The starting design is a 124-residue nanobody directed at a DNA-binding ferritin-like protein of the Dps family from Actinomycetes. Every structure and every judgment of binding described here is computed, not measured.

Target sequence: MSALIEKVVGDIGEKKRWQQYRARVRELPPGHRTAVEALERYLLRRGAITEGGVLVDLHEELVGTFEQAASRGTPIGEVVGADPVRFAEVLLGGYAAGEWIAGERQRLVAAFAAAQAQDGAAS

Starting nanobody sequence: QVQLQESGGGLVQTGGSLRLSCKASGRTFRIYTMAWSRQAPGKQREFVASINGASDITYYSGSVKGRFTVSRDNAKETVYLQMNDLKPEDSAVYYCAATKLLMPTTELSDFKYWGRGTQVTVSS

Predicted structure:
Amino acid sequence: MSALIEKVVGDIGEKKRWQQYRARVRELPPGHRTAVEALERYLLRRGAITEGGVLVDLHEELVGTFEQAASRGTPIGEVVGADPVRFAEVLLGGYAAGEWIAGERQRLVAAFAAAQAQDGAAS
Amino acid sequence: QVQLQESGGGLVQTGGSLRLSCKASGRTFRIYTMAWSRQAPGKQREFVASINGASDITYYSGSVKGRFTVSRDNAKETVYLQMNDLKPEDSAVYYCAATKLLMPTTELSDFKYWGRGTQVTVSS
């Protein structure tokens, strides 16, 4: 787990935020902590998020939600619902979407730069 | 970051039905918790219903439970409020709202993004 995190989270600021996130998880009540740790394991091994900032953003929102649930007495089942895999996959889809679209935009721009160079060379 | 646009309000007879829509534009609709609130003239804004994007868990106020259904369509980035068996006391401006909390909530102070509202008027 820490080796996987270090491959994605490279920025010193992101590493600090990740350590702060881990500390927040340790302070959760036992059931909530178990739930967040299980979700973290699933999300990291799923591997859909490749930018450290996006990965840290997701986990900060996750722990923040469970902190609010704990303080309000909200049961874990009322946070994640009956299907924790669906819950995790919806989170991944939402956070990875911005990363995906940015990559596709850059790919399109690069492709057109290359095409224009080819067109100019043919004249 | 998130802009919300309600539609579907109007005039309806007691006992009738109406469906409100809230189109969300901007970033990550599917992970946000969405809610409906309403405000009648001279009254405080009140919670109506909420739905979490990731878990689909819903909460309803006691005054609408059993008559109203909140739902969402992530592909269309739209949340709905189906209002059945409408009563004159349901007349209000209905507002769509969103929060980054990944769980449903009845606390209106949790919601950071708000629409302009749509008028619902139920005639006797």

Residues are numbered sequentially along each chain, not by an antibody scheme. The nanobody sits on a mostly helical surface and uses all three binding loops. In CDR1, R30 lies against target G94, and I31 against target L91 and Y95. In CDR2, A54 rests on target F87 and V90 and hydrogen-bonds through its backbone to target R86. D56 forms a salt bridge with the same arginine, and Y59 hydrogen-bonds to target E78.

In CDR3, L102 fits among target E61, L62, T65 and L91, while M103 spans target T65, Q68, A69, R72 and V79. Binder T105 and D110 both engage target R72, by a hydrogen bond and a salt bridge respectively. Each trial modifies the best design so far, called the template.

## Trial 1: I31L and I57V

With I31L in CDR1 and I57V in CDR2, predicted affinity rises. L31 retains the isoleucine's contacts with target L91 and Y95 and adds target G94. Leucine branches farther from the backbone, which may suit the flat surface beside a glycine. The shorter V57 stays against target E78 but gives up target G81.

Elsewhere, binder M103 gains target T74, and the backbone of binder L102 loses a hydrogen bond to target T65. Neither change can be credited separately, and both enter the template.

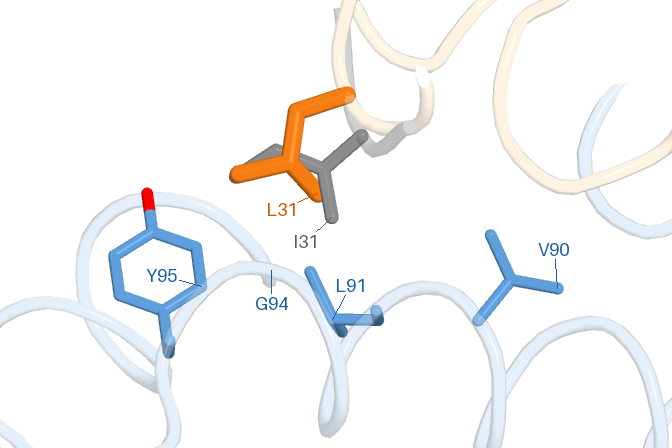
I31L beside target V90, L91, G94 and Y95, with the old side chain in gray, the new one in orange and target residues in blue. Only one of the repeated predictions is pictured each time, with dashes for its possible hydrogen bonds; some don't hold up in repeat predictions, and the text doesn't count them.

## Trial 2: G53I and K100R

The combination of G53I in CDR2 and K100R in CDR3 is predicted to stabilize the complex. G53 only grazes target V90, whereas I53 sets a hydrophobic side chain against both F87 and V90. K100 has marginal contact with target E61 and Y95, but the longer arginine forms a salt bridge with the first and a hydrogen bond with the second.

Binder D56 also gains a hydrogen bond to the backbone of target A82, while binder T28, A54 and S55 give up contacts. Added nonpolar burial and better polar pairing are both plausible sources of the gain. Both changes are carried forward.

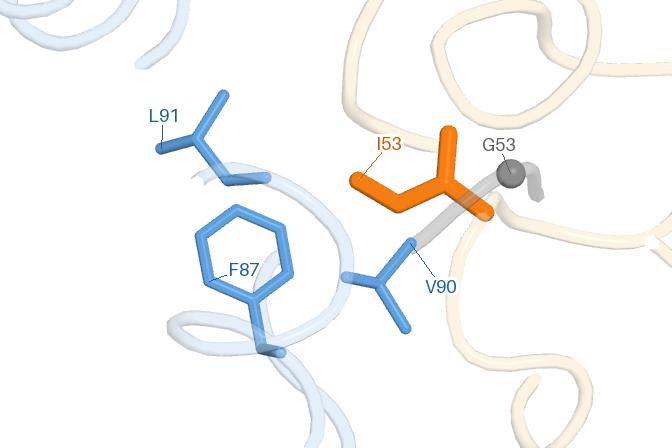
G53I with target F87, V90 and L91.

## Trial 3: I53V and D110G

Predicted binding is weaker with I53V in CDR2 and D110G in CDR3. V53 still reaches target F87 and V90, although it has one carbon fewer to bury. G110 makes no lasting contact, so the aspartate's salt bridge to target R72 disappears.

That lost charge pair is the more evident explanation, though the smaller residue at 53 may contribute. A new contact between binder D56 and target G81 does not make up the difference, and the template is unchanged.

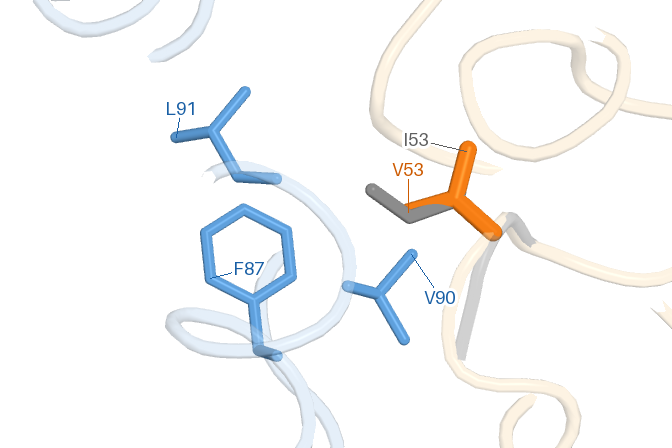
I53V with target F87, V90 and L91.

## Trial 4: R30M and R100L

R30M in CDR1 and R100L in CDR3 leave predicted affinity about level. M30 covers target V90, G93 and G94 just as the arginine does, suggesting that this contact needs no charge. L100 gives up the salt bridge to target E61 and the hydrogen bond to target Y95, and only brushes the glutamate.

Its neighbors may compensate. Binder L101 gains target T65, and binder L102 gains target L62 and a backbone hydrogen bond to T65, although binder A54 leaves target F87. The polar contacts of R100 thus appear replaceable in this setting. Neither change is adopted.

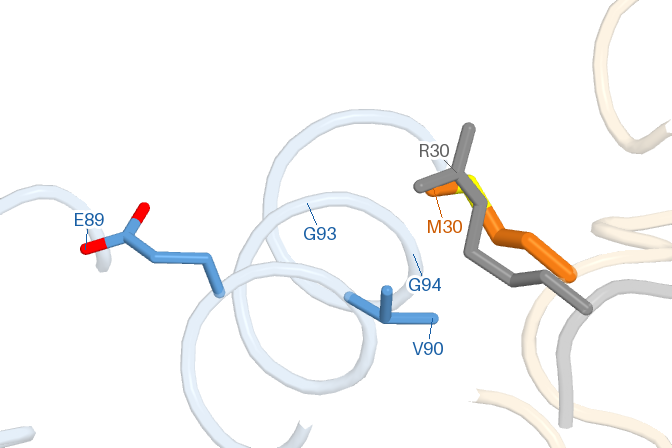
R30M with target E89, V90, G93 and G94.

## Trial 5: D56S and L102V

D56S in CDR2 together with L102V in CDR3 is predicted to diminish binding sharply. The variant cannot be placed reliably on the target, so only the old contacts offer clues. In the template, D56 hydrogen-bonds to the backbone of target A82, and L102 lies among target E61, T65, F87 and L91.

Valine may be too short to fill the leucine's site, and serine may fall short of the loop. The template keeps D56 and L102.

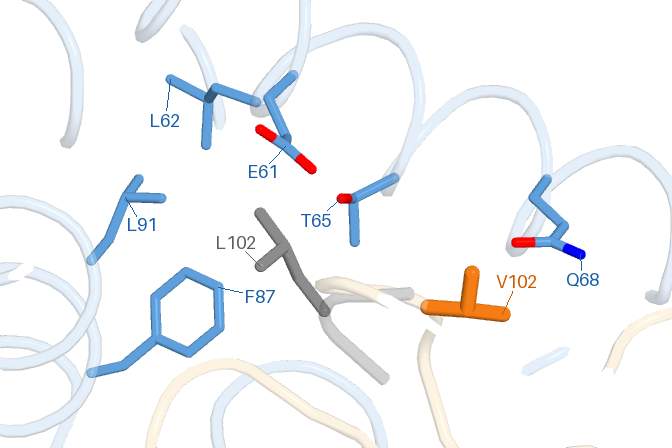
L102V with target E61, L62, T65, Q68, F87 and L91.

## Trial 6: S55N and V57A

The CDR2 changes S55N and V57A are computed to be strongly unfavorable. S55 has only a faint contact with target R86, whereas N55 hydrogen-bonds to the backbone of target E78 and meets G81. A57 loses the valine's contact with target E78.

The whole nanobody also shifts. Binder Y32 and A54 gain target V90, and the backbone of I53 bonds to target R86, but binder L31 comes away from target L91, G94 and Y95. The new contacts seem a poor exchange for that hydrophobic packing, and the variant is set aside.

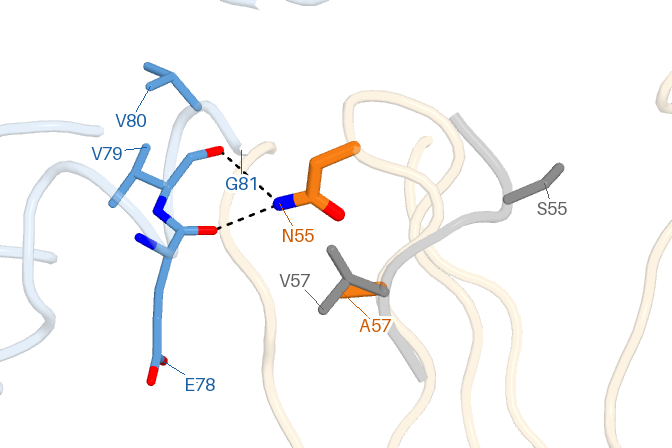
S55N and V57A with target E78, V79, V80 and G81, the old binder laid onto the new pose.

## Trial 7: L102D and D110M

Predicted affinity falls steeply with the CDR3 changes L102D and D110M. No dependable binding arrangement emerges. If it stayed in place, D102 would bring a negative charge next to target F87 and L91, which are nonpolar, and target E61, which is itself negative. M110 cannot reproduce the salt bridge to target R72. Either effect could be costly, and the template stands.

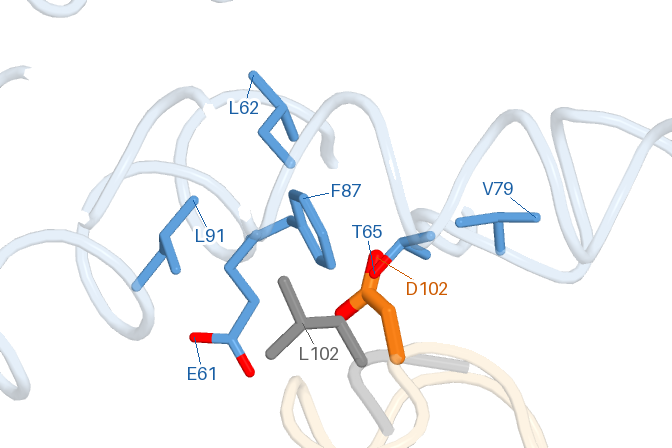
L102D with target E61, L62, T65, V79, F87 and L91, the variant laid onto the earlier design's pose.

## Trial 8: R30K, Y59D and L102I

With R30K, Y59D and L102I, one change in each loop, predicted binding is much weaker. The variant's position on the target is uncertain. In the template, R30 covers target V90, G93 and G94, which lysine might also do.

Y59D replaces a ring that lies against target E78 and hydrogen-bonds to it with a short acid likely to repel it. L102I preserves size but moves the branch point, which may spoil the fit near target F87 and L91. These effects cannot be separated, and all three changes are dropped.

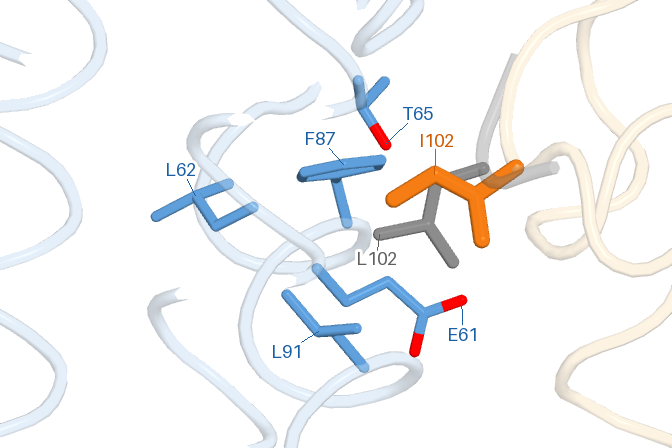
L102I with target E61, L62, T65, F87 and L91.

## Trial 9: R30G and L31F

The CDR1 changes R30G and L31F are predicted to boost binding. G30 trades the arginine's side-chain contacts for a backbone-to-backbone hydrogen bond with target G94. F31 moves off target L91 and Y95 and covers V90, G93 and G94, the patch that R30 vacates.

Binder F29 now reaches target V54 and Y95, and binder L102 gains target L62. In CDR2, A54 loses target F87, and D56 loses its bond to target A82. Glycine's flexibility may let CDR1 rearrange so that both aromatic rings find a surface. The pair joins the template.

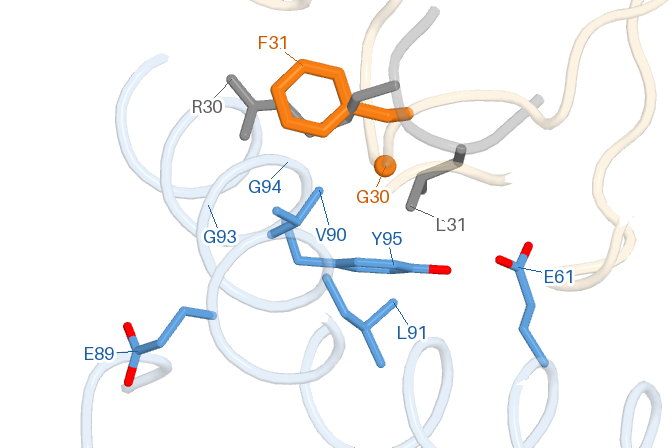
L31F and R30G with target E61, E89, V90, L91, G93, G94 and Y95.

## Trial 10: D56T and T99A

D56T in CDR2 and T99A in CDR3 are predicted to destabilize the complex severely. The variant has no well-defined placement, and the old contacts do not explain why. D56 only skims target V80 through D83 and R86, and T99 has no persistent target contact. T99 might help shape CDR3 from within, but this pair does not test that separately. The template remains as it is.

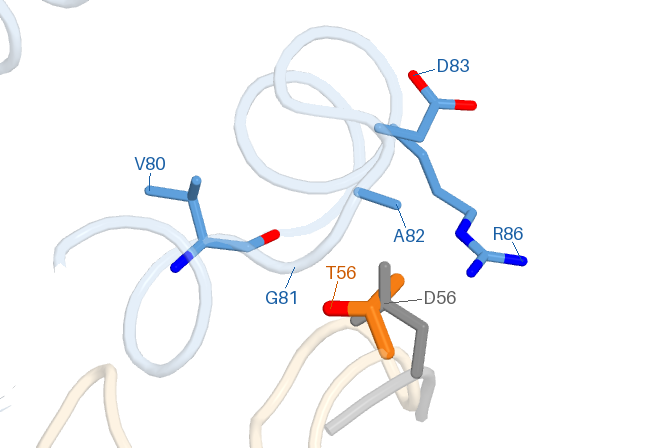
D56T with target V80, G81, A82, D83 and R86, the variant laid onto the earlier design's pose.

## Trial 11: D56N and T105E

Combining D56N in CDR2 with T105E in CDR3 is computed to be highly unfavorable. Again the nanobody cannot be positioned with confidence. Asparagine removes the charge from a residue only loosely engaged with the target loop, and glutamate replaces a threonine that hydrogen-bonds to target R72.

An acid might seem a good partner for that arginine, but it is longer than threonine and could compete with binder D110. This explanation is tentative, and neither change is retained.

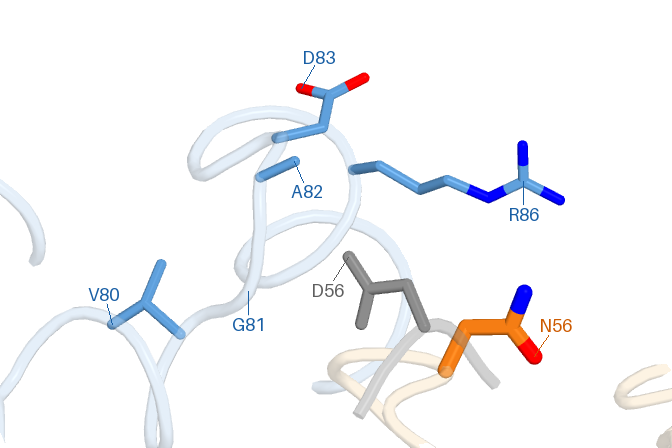
D56N with target V80, G81, A82, D83 and R86.

## Trial 12: F31L, D56T and P104A

Predicted binding is stronger with F31L in CDR1, D56T in CDR2 and P104A in CDR3. L31 leaves the phenylalanine's position over target V90 and G93 and returns to L91, G94 and Y95. Unlike the loosely placed aspartate, T56 hydrogen-bonds to the backbone of target V80 and rests against R86. A104 has no regular contact, where proline had only a slight one with target E78.

Binder N52 gains a hydrogen bond to the backbone of target V79, and binder A54 regains target F87. A better-seated CDR2 may outweigh the loss of the F29 contacts and the G30 hydrogen bond. D56T also appears in trial 10, so that result probably reflects T99A or the surrounding sequence. All three changes pass into the template.

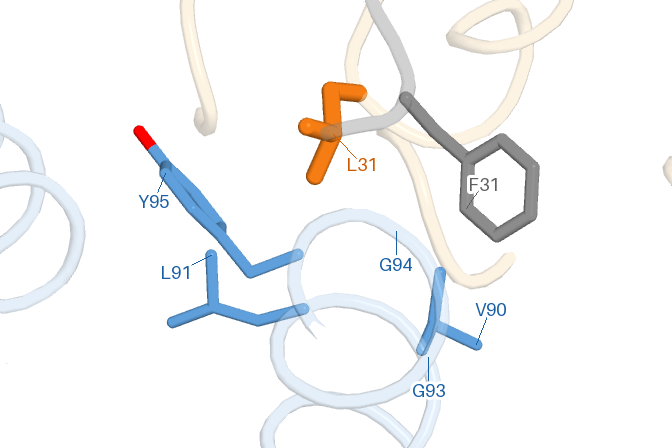
F31L with target V90, L91, G93, G94 and Y95.

## Trial 13: I53A, Y59F and L101V

I53A and Y59F in CDR2, with L101V in CDR3, make predicted affinity fall markedly. I53 covers target F87, V90 and L91, whereas A53 scarcely reaches V90. F59 still lies against target E78 but lacks the hydroxyl needed to hydrogen-bond to it. Position 101 is peripheral with either residue, skimming target Q68.

Binder N52 also loses its bond to target V79, and binder M103 leaves target R72. Reduced hydrophobic burial and the missing hydrogen bonds probably both matter. The template is kept.

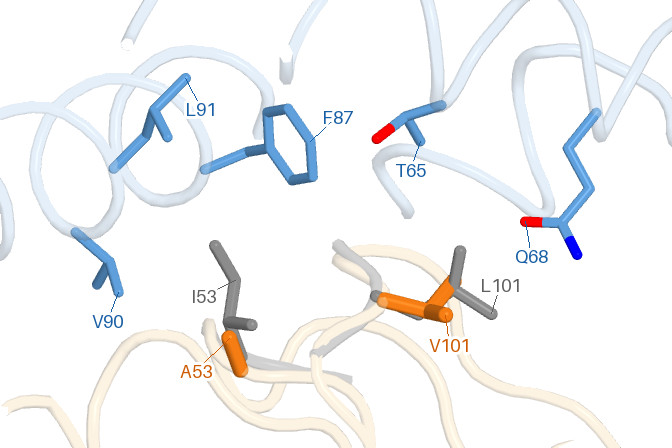
I53A and L101V with target T65, Q68, F87, V90 and L91.

## Trial 14: N52K and Y59F

The CDR2 changes N52K and Y59F are predicted to diminish binding greatly. No trustworthy complex is obtained. In the template, N52 hydrogen-bonds to the backbone of target V79, and Y59 to target E78. Lysine is probably too long to preserve the first bond, and phenylalanine cannot make the second. The variant is discarded.

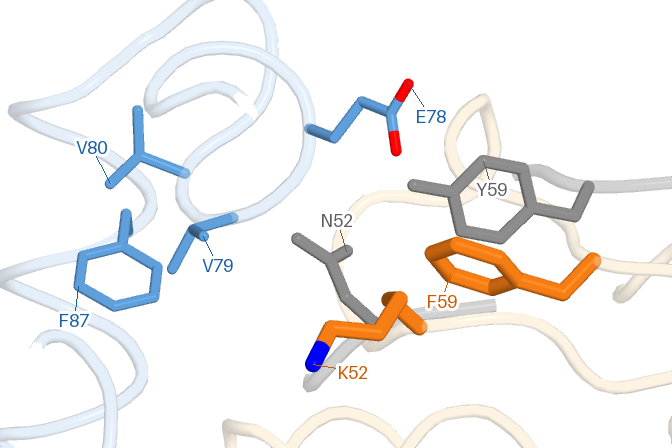
N52K and Y59F with target E78, V79, V80 and F87.

## Trial 15: L31S and D110N

With L31S in CDR1 and D110N in CDR3, predicted binding is far weaker. The variant finds no settled position. Small, polar serine is unlikely to replace the leucine against target L91, G94 and Y95, while neutral asparagine cannot form a salt bridge with target R72. Separate parts of the interface are probably weakened at once, and neither change is taken up.

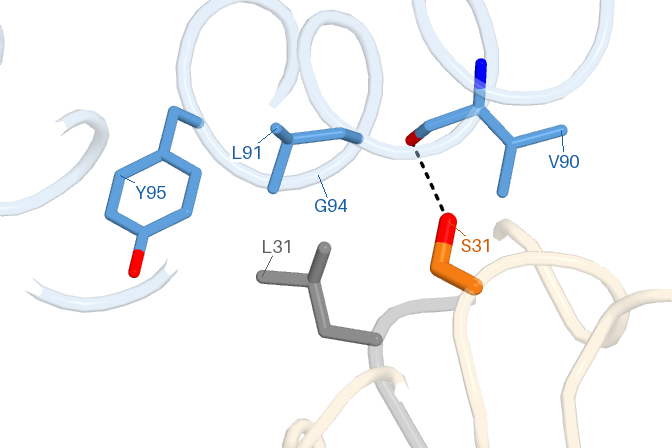
L31S with target V90, L91, G94 and Y95.

## Trial 16: Y59F, R100K and L102Y

Y59F in CDR2, with R100K and L102Y in CDR3, is predicted to destabilize the complex substantially. Its placement is too uncertain to give new contacts. F59 cannot hydrogen-bond to target E78, and K100 may not bridge target E61 and Y95 as arginine does, although trial 4 tolerates losing those bonds. Tyrosine may be too bulky for the leucine's space among target E61, T65, F87 and L91. The template does not change.

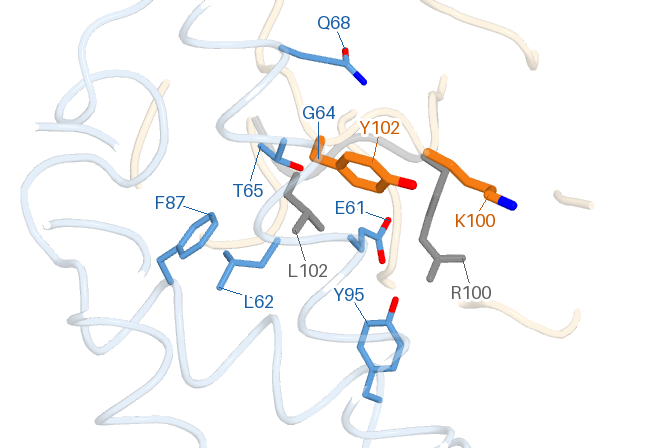
L102Y and R100K with target E61, L62, G64, T65, Q68, F87 and Y95, the variant laid onto the earlier design's pose.

## The final design

The best design overall comes from trial 12. It differs from the start by R30G, I31L, G53I, D56T, I57V, K100R and P104A. Its predicted binding is far stronger than that of the starting design, and its interface is modelled with confidence.

Final nanobody sequence: QVQLQESGGGLVQTGGSLRLSCKASGRTFGLYTMAWSRQAPGKQREFVASINIASTVTYYSGSVKGRFTVSRDNAKETVYLQMNDLKPEDSAVYYCAATRLLMATTELSDFKYWGRGTQVTVSS

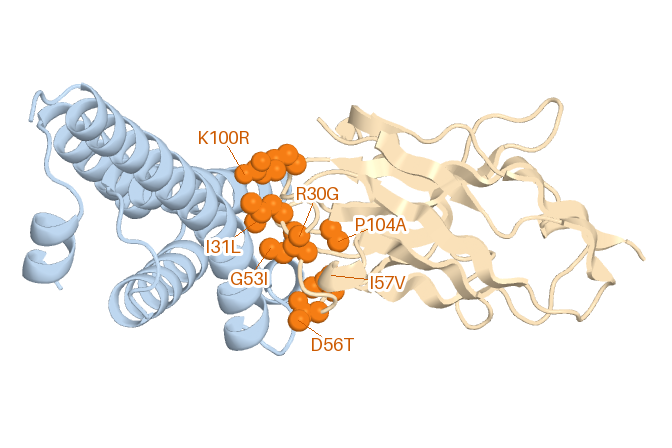
The whole final complex, with the target in pale blue, the binder in pale orange and the side chains that differ from the start as orange spheres.

## What the target wants

The predictions favor hydrophobic cover over target F87, V90, L91, G94 and Y95. The binder supplies it with leucine at 31 (phenylalanine also serves, beside G30), isoleucine at 53, alanine at 54 and leucine at 102. Alongside them, binder M103 spans target T65 through R72 and reaches V79.

Around this core, they favor well-matched polar groups. Binder N52 and T56 hydrogen-bond to the backbone of target V79 and V80, Y59 offers a hydroxyl to target E78 with V57 resting against the same residue, and D110 pairs with target R72. Binder R100 suits target E61 and Y95 but appears less essential, and position 30 accepts quite different residues.

The predictions disfavor variants that shrink 53, put serine at 31, replace L102, remove the hydroxyl at 59 or the charge at 110, or shift the binder so that L31 leaves its patch. Every trial combines changes, so these preferences are inferred from patterns and not established for any single residue.